# A nanobody against a Chloroflexota nucleotidyltransferase

This site posed a problem of mixed chemistry. Phenylalanines on a helix and aliphatic side chains on a neighbouring strand and loop lay among arginines and aspartates, so a binder had to cover greasy surface without stranding charges. The target was a nucleotidyltransferase from a Chloroflexota bacterium, and the binder a 122-residue nanobody. All structures and binding effects were computed by a model, and none was measured.

Target sequence: MTLARLRSRRDDILRIVTANGASNVRVFGSVARAGAGPESDVDLLVDLPSDCRGFDFFGVLDEMRENLRSILACEVDVLSIRGVTAEAQEVADRIRREAIPL

Starting nanobody: QVQLVESGGGLVQPGGSLRLSCAASGFTGEIASMGWYRQAPGKQRELVARFSSGGRTDYADSVKGRFTISGDNAKNTVYLQMNSLKPEDTAVYYCNAEFGFLSSRGPGYDYWGQGTQVTVSS

Numbering ran sequentially along each chain, with no antibody scheme. Each mutant was made from, and compared with, the incumbent, the best design up to that point.

## The charged rim

The S104D mutant was predicted to bind about as well as the starting design, which remained the incumbent. In CDR3, Ser104 had hydrogen-bonded to target Asp62. The aspartate formed a salt bridge with target Arg65 but sat near the like charge of Asp62, and binder Tyr111 lost its hydrogen bond to target Glu87. Gains and losses may have cancelled.

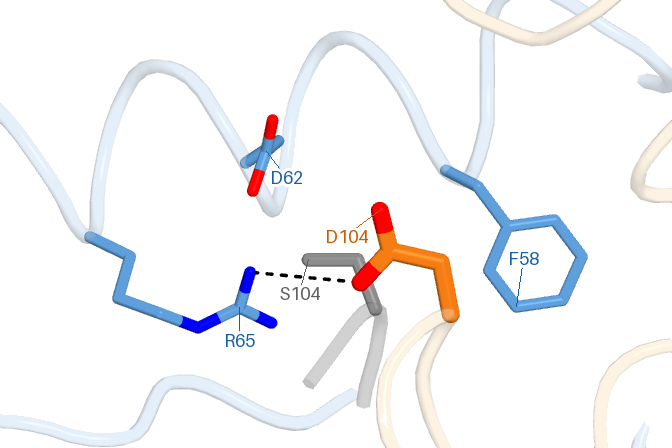
S104D beside target Phe58, Asp62 and Arg65, with the old side chain gray, the new one orange and target residues blue. Throughout, dashed lines are the polar contacts of just the one model drawn; the text goes by what most predictions agree on, which may be fewer bonds.

Per the model, E30L probably impaired recognition of the target. Glu30 in CDR1 had formed salt bridges with target Arg53 and Arg82, hydrogen-bonded to the Gly54 backbone and packed against Phe57 and Phe58. The mutant could not be placed reliably, plausibly because leucine offered packing but none of the polar bonds.

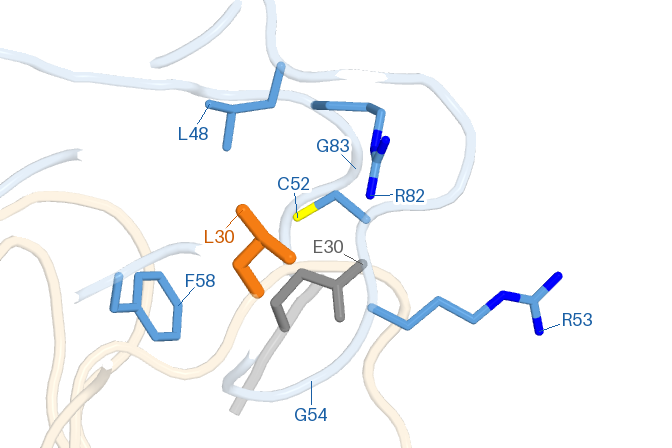
E30L near target Arg53, Gly54, Phe58 and Arg82.

## The phenylalanine helix and adjoining strand

S53Y+F101Q was computed to bind more strongly and became the incumbent. In CDR2, Ser53 had packed only against target Phe58, whereas tyrosine spread over Phe55, Phe58, Gly59 and Asp62. In CDR3, Phe101 had rested on target Ala88 and Val91, while glutamine merely grazed Phe58. Wider coverage by the ring was an appealing explanation, but neither substitution was tested alone.

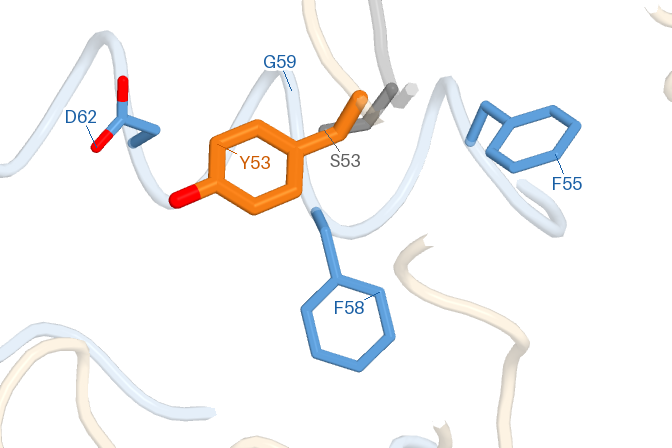
S53Y with target Phe55, Phe58, Gly59 and Asp62.

Evaluation of L102E+S103G suggested much poorer binding. Binder Leu102 had packed against target Leu79 and Val84, and Ser103 had touched Leu79 and hydrogen-bonded to Asp77. No dependable pose emerged. A carboxylate on a hydrophobic patch and a more flexible CDR3 could each have been costly.

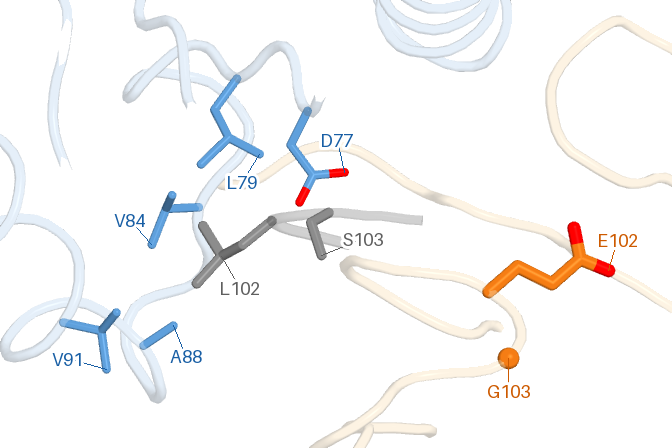
L102E+S103G laid onto the earlier design's pose, near target Asp77, Leu79 and Val84.

Against the incumbent, Y53S+Q101L was predicted to bind far more weakly. It removed the tyrosine covering the target helix, put leucine in place of the lightly engaged glutamine, and left the binding mode uncertain. The starting design had managed with Ser53, so losing the ring was unlikely to be the whole explanation.

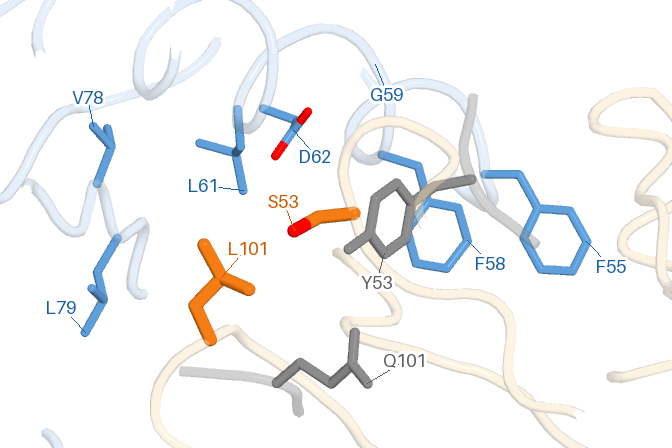
Y53S+Q101L with target Phe55, Phe58, Asp62 and Leu79.

## CDR1 and the neighbouring loops

According to the model, G29S probably left recognition intact. Binder Gly29 had brushed target Arg53 and the loop from Arg82 to Val84, while serine packed against Thr85. A small side chain apparently fitted without adding much, and the incumbent was kept.

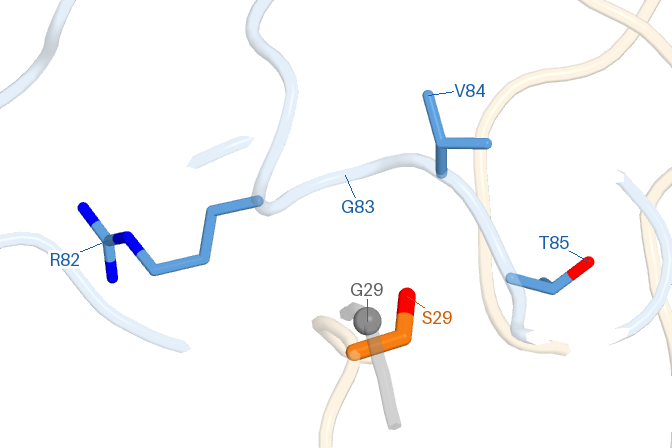
G29S beside target Arg82, Gly83, Val84 and Thr85.

I31M+Y53L was computed to bind more weakly than the incumbent. Methionine preserved the contact of binder Ile31 with target Phe55. Leucine at 53 kept target Phe58 and Asp62 but no longer reached Phe55 or Gly59. That smaller footprint may have mattered, although methionine could also have contributed.

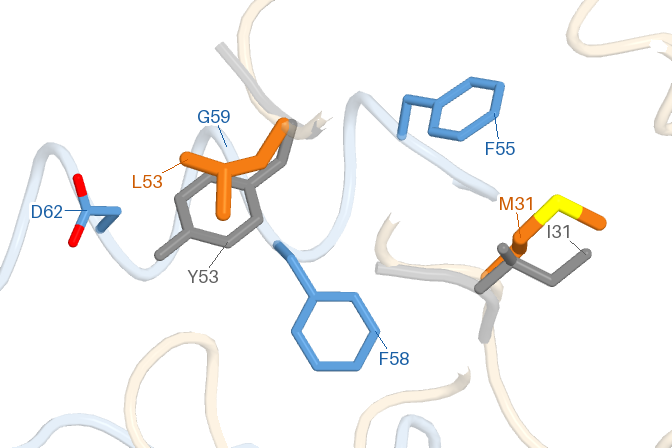
I31M+Y53L with target Phe55, Phe58, Gly59 and Asp62.

The prediction for I31P pointed to much poorer binding. Ile31 had packed against target Phe55, and the proline mutant had no trustworthy placement. Proline lacks a backbone NH and restricts the chain, so it may have distorted CDR1 next to the binder's Glu30.

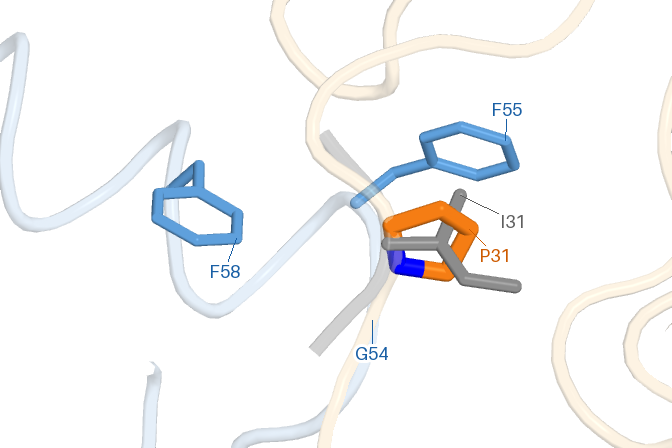
I31P laid onto the earlier design's pose, near target Gly54, Phe55 and Phe58.

S103L and the incumbent were predicted to bind about equally, so the serine stayed. Leucine gave up the hydrogen bond to target Asp77 and the contact with Leu79, packing against target Phe28 instead. This CDR3 position seemed able to trade a polar contact for a hydrophobic one.

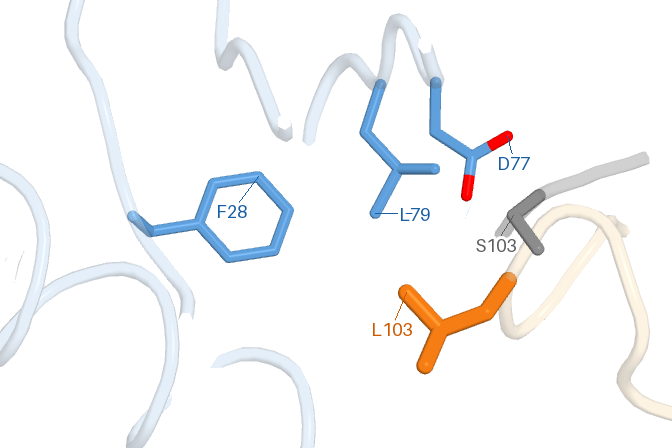
S103L with target Phe28, Asp77 and Leu79.

Per the model, G29L probably impaired recognition severely, and the complex could not be modelled with confidence. Binder Gly29 had lain lightly against the target loop around Gly83. Since serine had been tolerated, the likely difficulty was the bulk of leucine rather than a strict need for glycine.

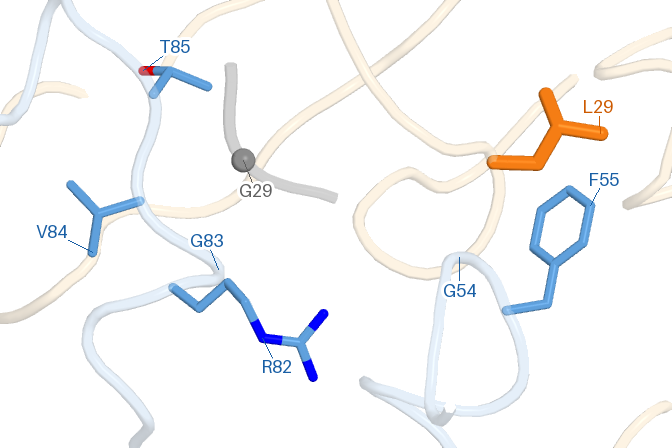
G29L laid onto the earlier design's pose, near target Arg82, Gly83, Val84 and Thr85.

Y53K+Q101L was computed to bind far more weakly, with no reliable pose. Lysine might have paired with target Asp62, but it lacked the flat ring that had covered Phe55 and Phe58. This mutant shared Q101L with an earlier poor one, so leucine at binder position 101 was equally suspect.

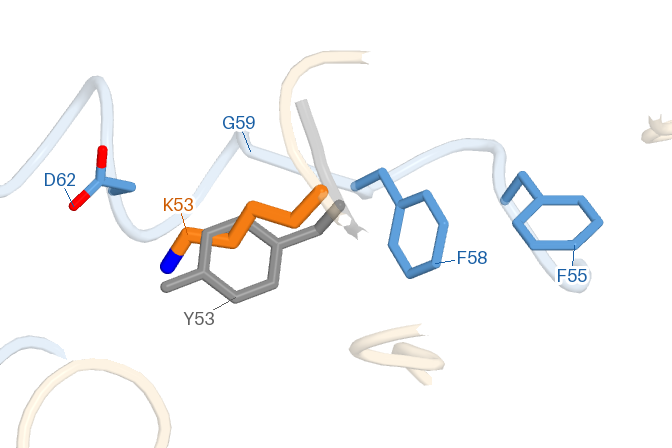
Y53K with target Phe55, Phe58, Gly59 and Asp62.

## The surface around target Phe58

Evaluation of S104P suggested much better binding, and this mutant became the incumbent. Binder Ser104 had by then made only a glancing contact with target Arg65, whereas proline packed against Phe58 and Leu61. Framework Val78 also gained a contact with target Phe55, while binder Tyr53 lost its own. Proline probably supplied a compact nonpolar surface and may have stiffened CDR3 in a useful shape.

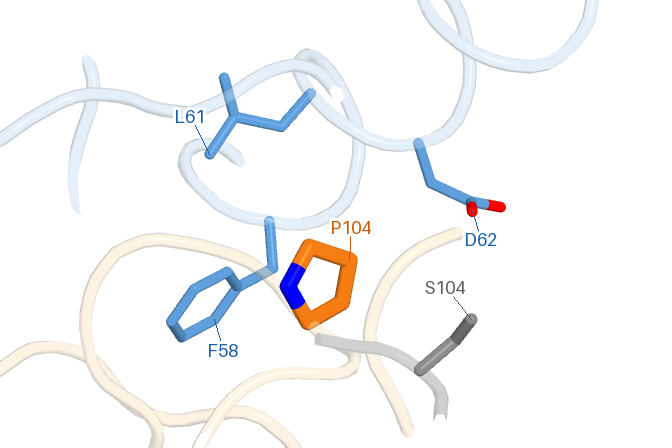
S104P with target Phe58, Leu61 and Asp62, the old binder laid onto the new pose.

Against this incumbent, E30W+I31Q was predicted to bind far more weakly, and its placement was unresolved. Tryptophan removed the carboxylate that had bonded to target Arg82 and the Gly54 backbone, while glutamine put a polar group where isoleucine had met Phe55. The result echoed E30L, though either substitution could have been responsible.

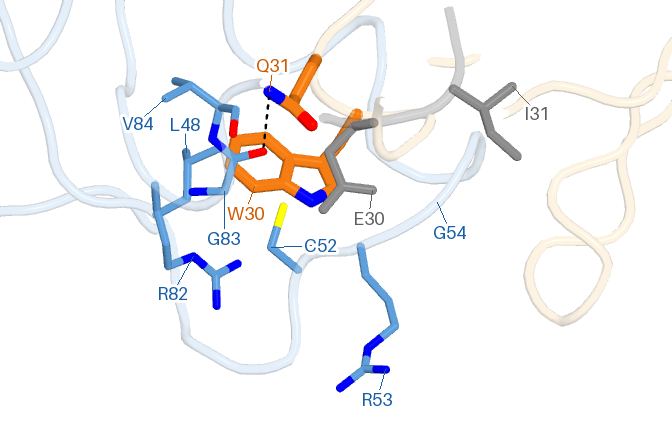
E30W+I31Q near target Arg53, Gly54, Arg82 and Val84.

In the model, I31F+Y53P probably caused a large loss of recognition. Phenylalanine kept target Phe55 and added Gly54, but proline retained only Phe58, losing Gly59 and Asp62. Binder Glu30 gained packing against target Arg82, while Leu102 lost Ile81. Reduced helix coverage, an altered CDR2 backbone or crowding in CDR1 might have outweighed the new contacts.

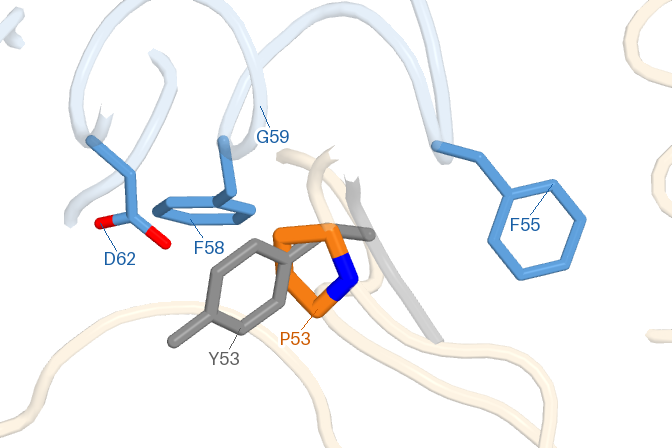
Y53P with target Phe55, Phe58, Gly59 and Asp62.

Y53T+L102Y was computed to bind far more weakly than the incumbent. Threonine kept target Phe58 and Gly59 but not Asp62, which also lost its salt bridge with binder Arg56. Leu102 had packed against target Leu79, Ile81 and Val84 and made a backbone-to-backbone hydrogen bond with Ser80, whereas Tyr102 held no stable contact. Losing that anchor probably hurt, though the two substitutions were not separated.

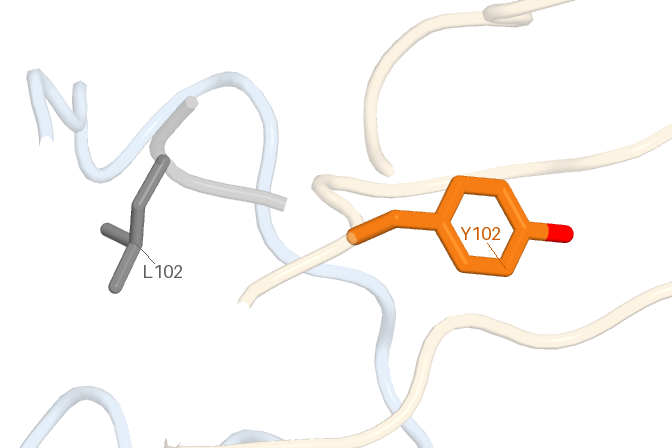
L102Y with the old binder laid onto the new pose and no target residue close enough to be drawn.

The prediction for A32I indicated better binding, making it the incumbent. Both alanine and isoleucine packed against target Phe58, and the larger side chain presumably filled the space beside the ring more fully. Binder Ile31 gained target Gly54, and binder Pro107 gained target Ala88. Meanwhile, binder Pro104 lost target Leu61, and the salt bridge from binder Arg56 to target Asp62 disappeared.

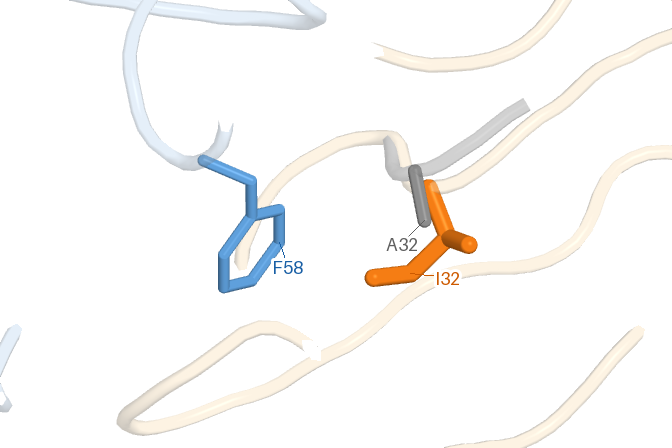
A32I beside target Phe58.

## The patch around target Leu79 and Thr85

L102F+Y109S was predicted to bind far more weakly than the incumbent, with no convincing pose. In CDR3, Leu102 had packed against target Leu79 and Ile81 and bonded to the Ser80 backbone, while Tyr109 had rested on Thr85. The pair enlarged one side chain and shrank the other, so this mutant could not distinguish crowding from lost packing.

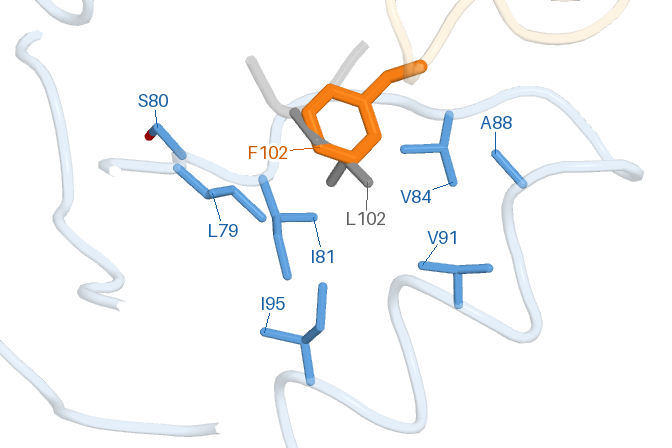
L102F laid onto the earlier design's pose, near target Leu79, Ser80, Ile81 and Val84.

Per the model, L102F alone probably impaired recognition severely. The pose was again uncertain despite Tyr109 being retained, so phenylalanine was sufficient for a large loss. Its rigid ring may not have fitted where leucine met target Leu79 and Ile81, perhaps disrupting the backbone bond to Ser80.

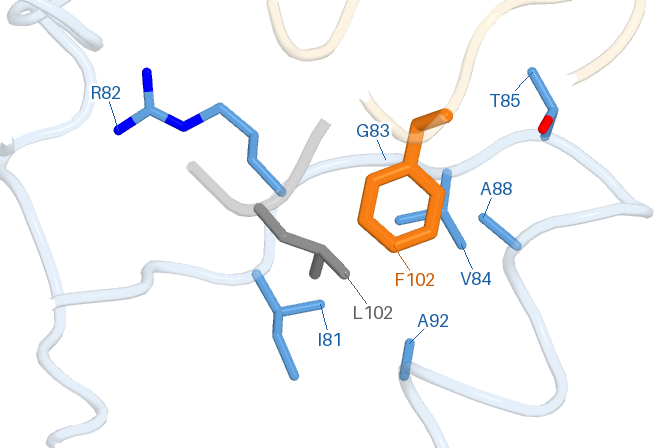
L102F laid onto the earlier design's pose, near target Ile81, Val84, Thr85 and Ala88.

## The assembled interface

The best design carried A32I+S53Y+F101Q+S104P. It was predicted to bind far better than the start, with a confidently modelled interface.

Final nanobody: QVQLVESGGGLVQPGGSLRLSCAASGFTGEIISMGWYRQAPGKQRELVARFSYGGRTDYADSVKGRFTISGDNAKNTVYLQMNSLKPEDTAVYYCNAEFGQLSPRGPGYDYWGQGTQVTVSS

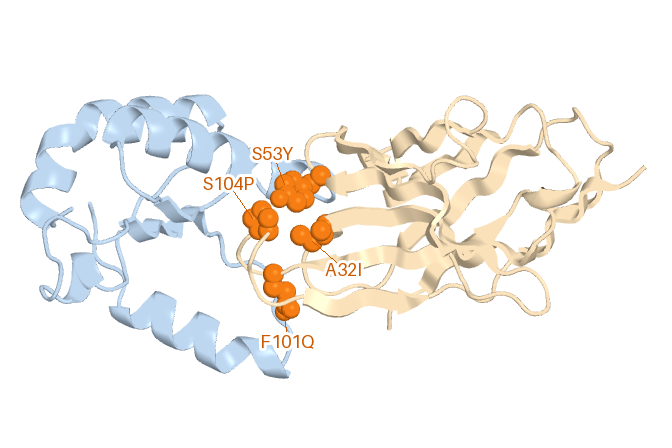
The final complex, with the target pale blue, the binder pale orange and side chains that differ from the start as orange spheres.

The predictions favored close nonpolar coverage of the target's helix phenylalanines. Binder Ile32, Tyr53 and Pro104 surrounded Phe58, while Ile31, Met34, Phe51 and framework Val78 covered Phe55. They also favored an acidic side chain at binder position 30, facing target Arg82, and leucine at 102, beside target Leu79 and Ile81.

Polar contacts completed the modelled interface, although their separate contributions were not established. Binder Gln101 hydrogen-bonded to target Thr85, Asn73 bonded to target Asp56 and nearby backbone, and Arg105 formed salt bridges with target Asp62 and Asp77. Binder position 103 accepted serine or leucine, and position 29 accepted glycine or serine.

The predictions argued against leucine at binder positions 29 and 30, proline at 31 and aromatic rings at 102. Every replacement of Tyr53 also fared worse, though always alongside another substitution. Overall, they favored added hydrophobic surface around target Phe58, with the binder's Glu30 and Leu102 preserved.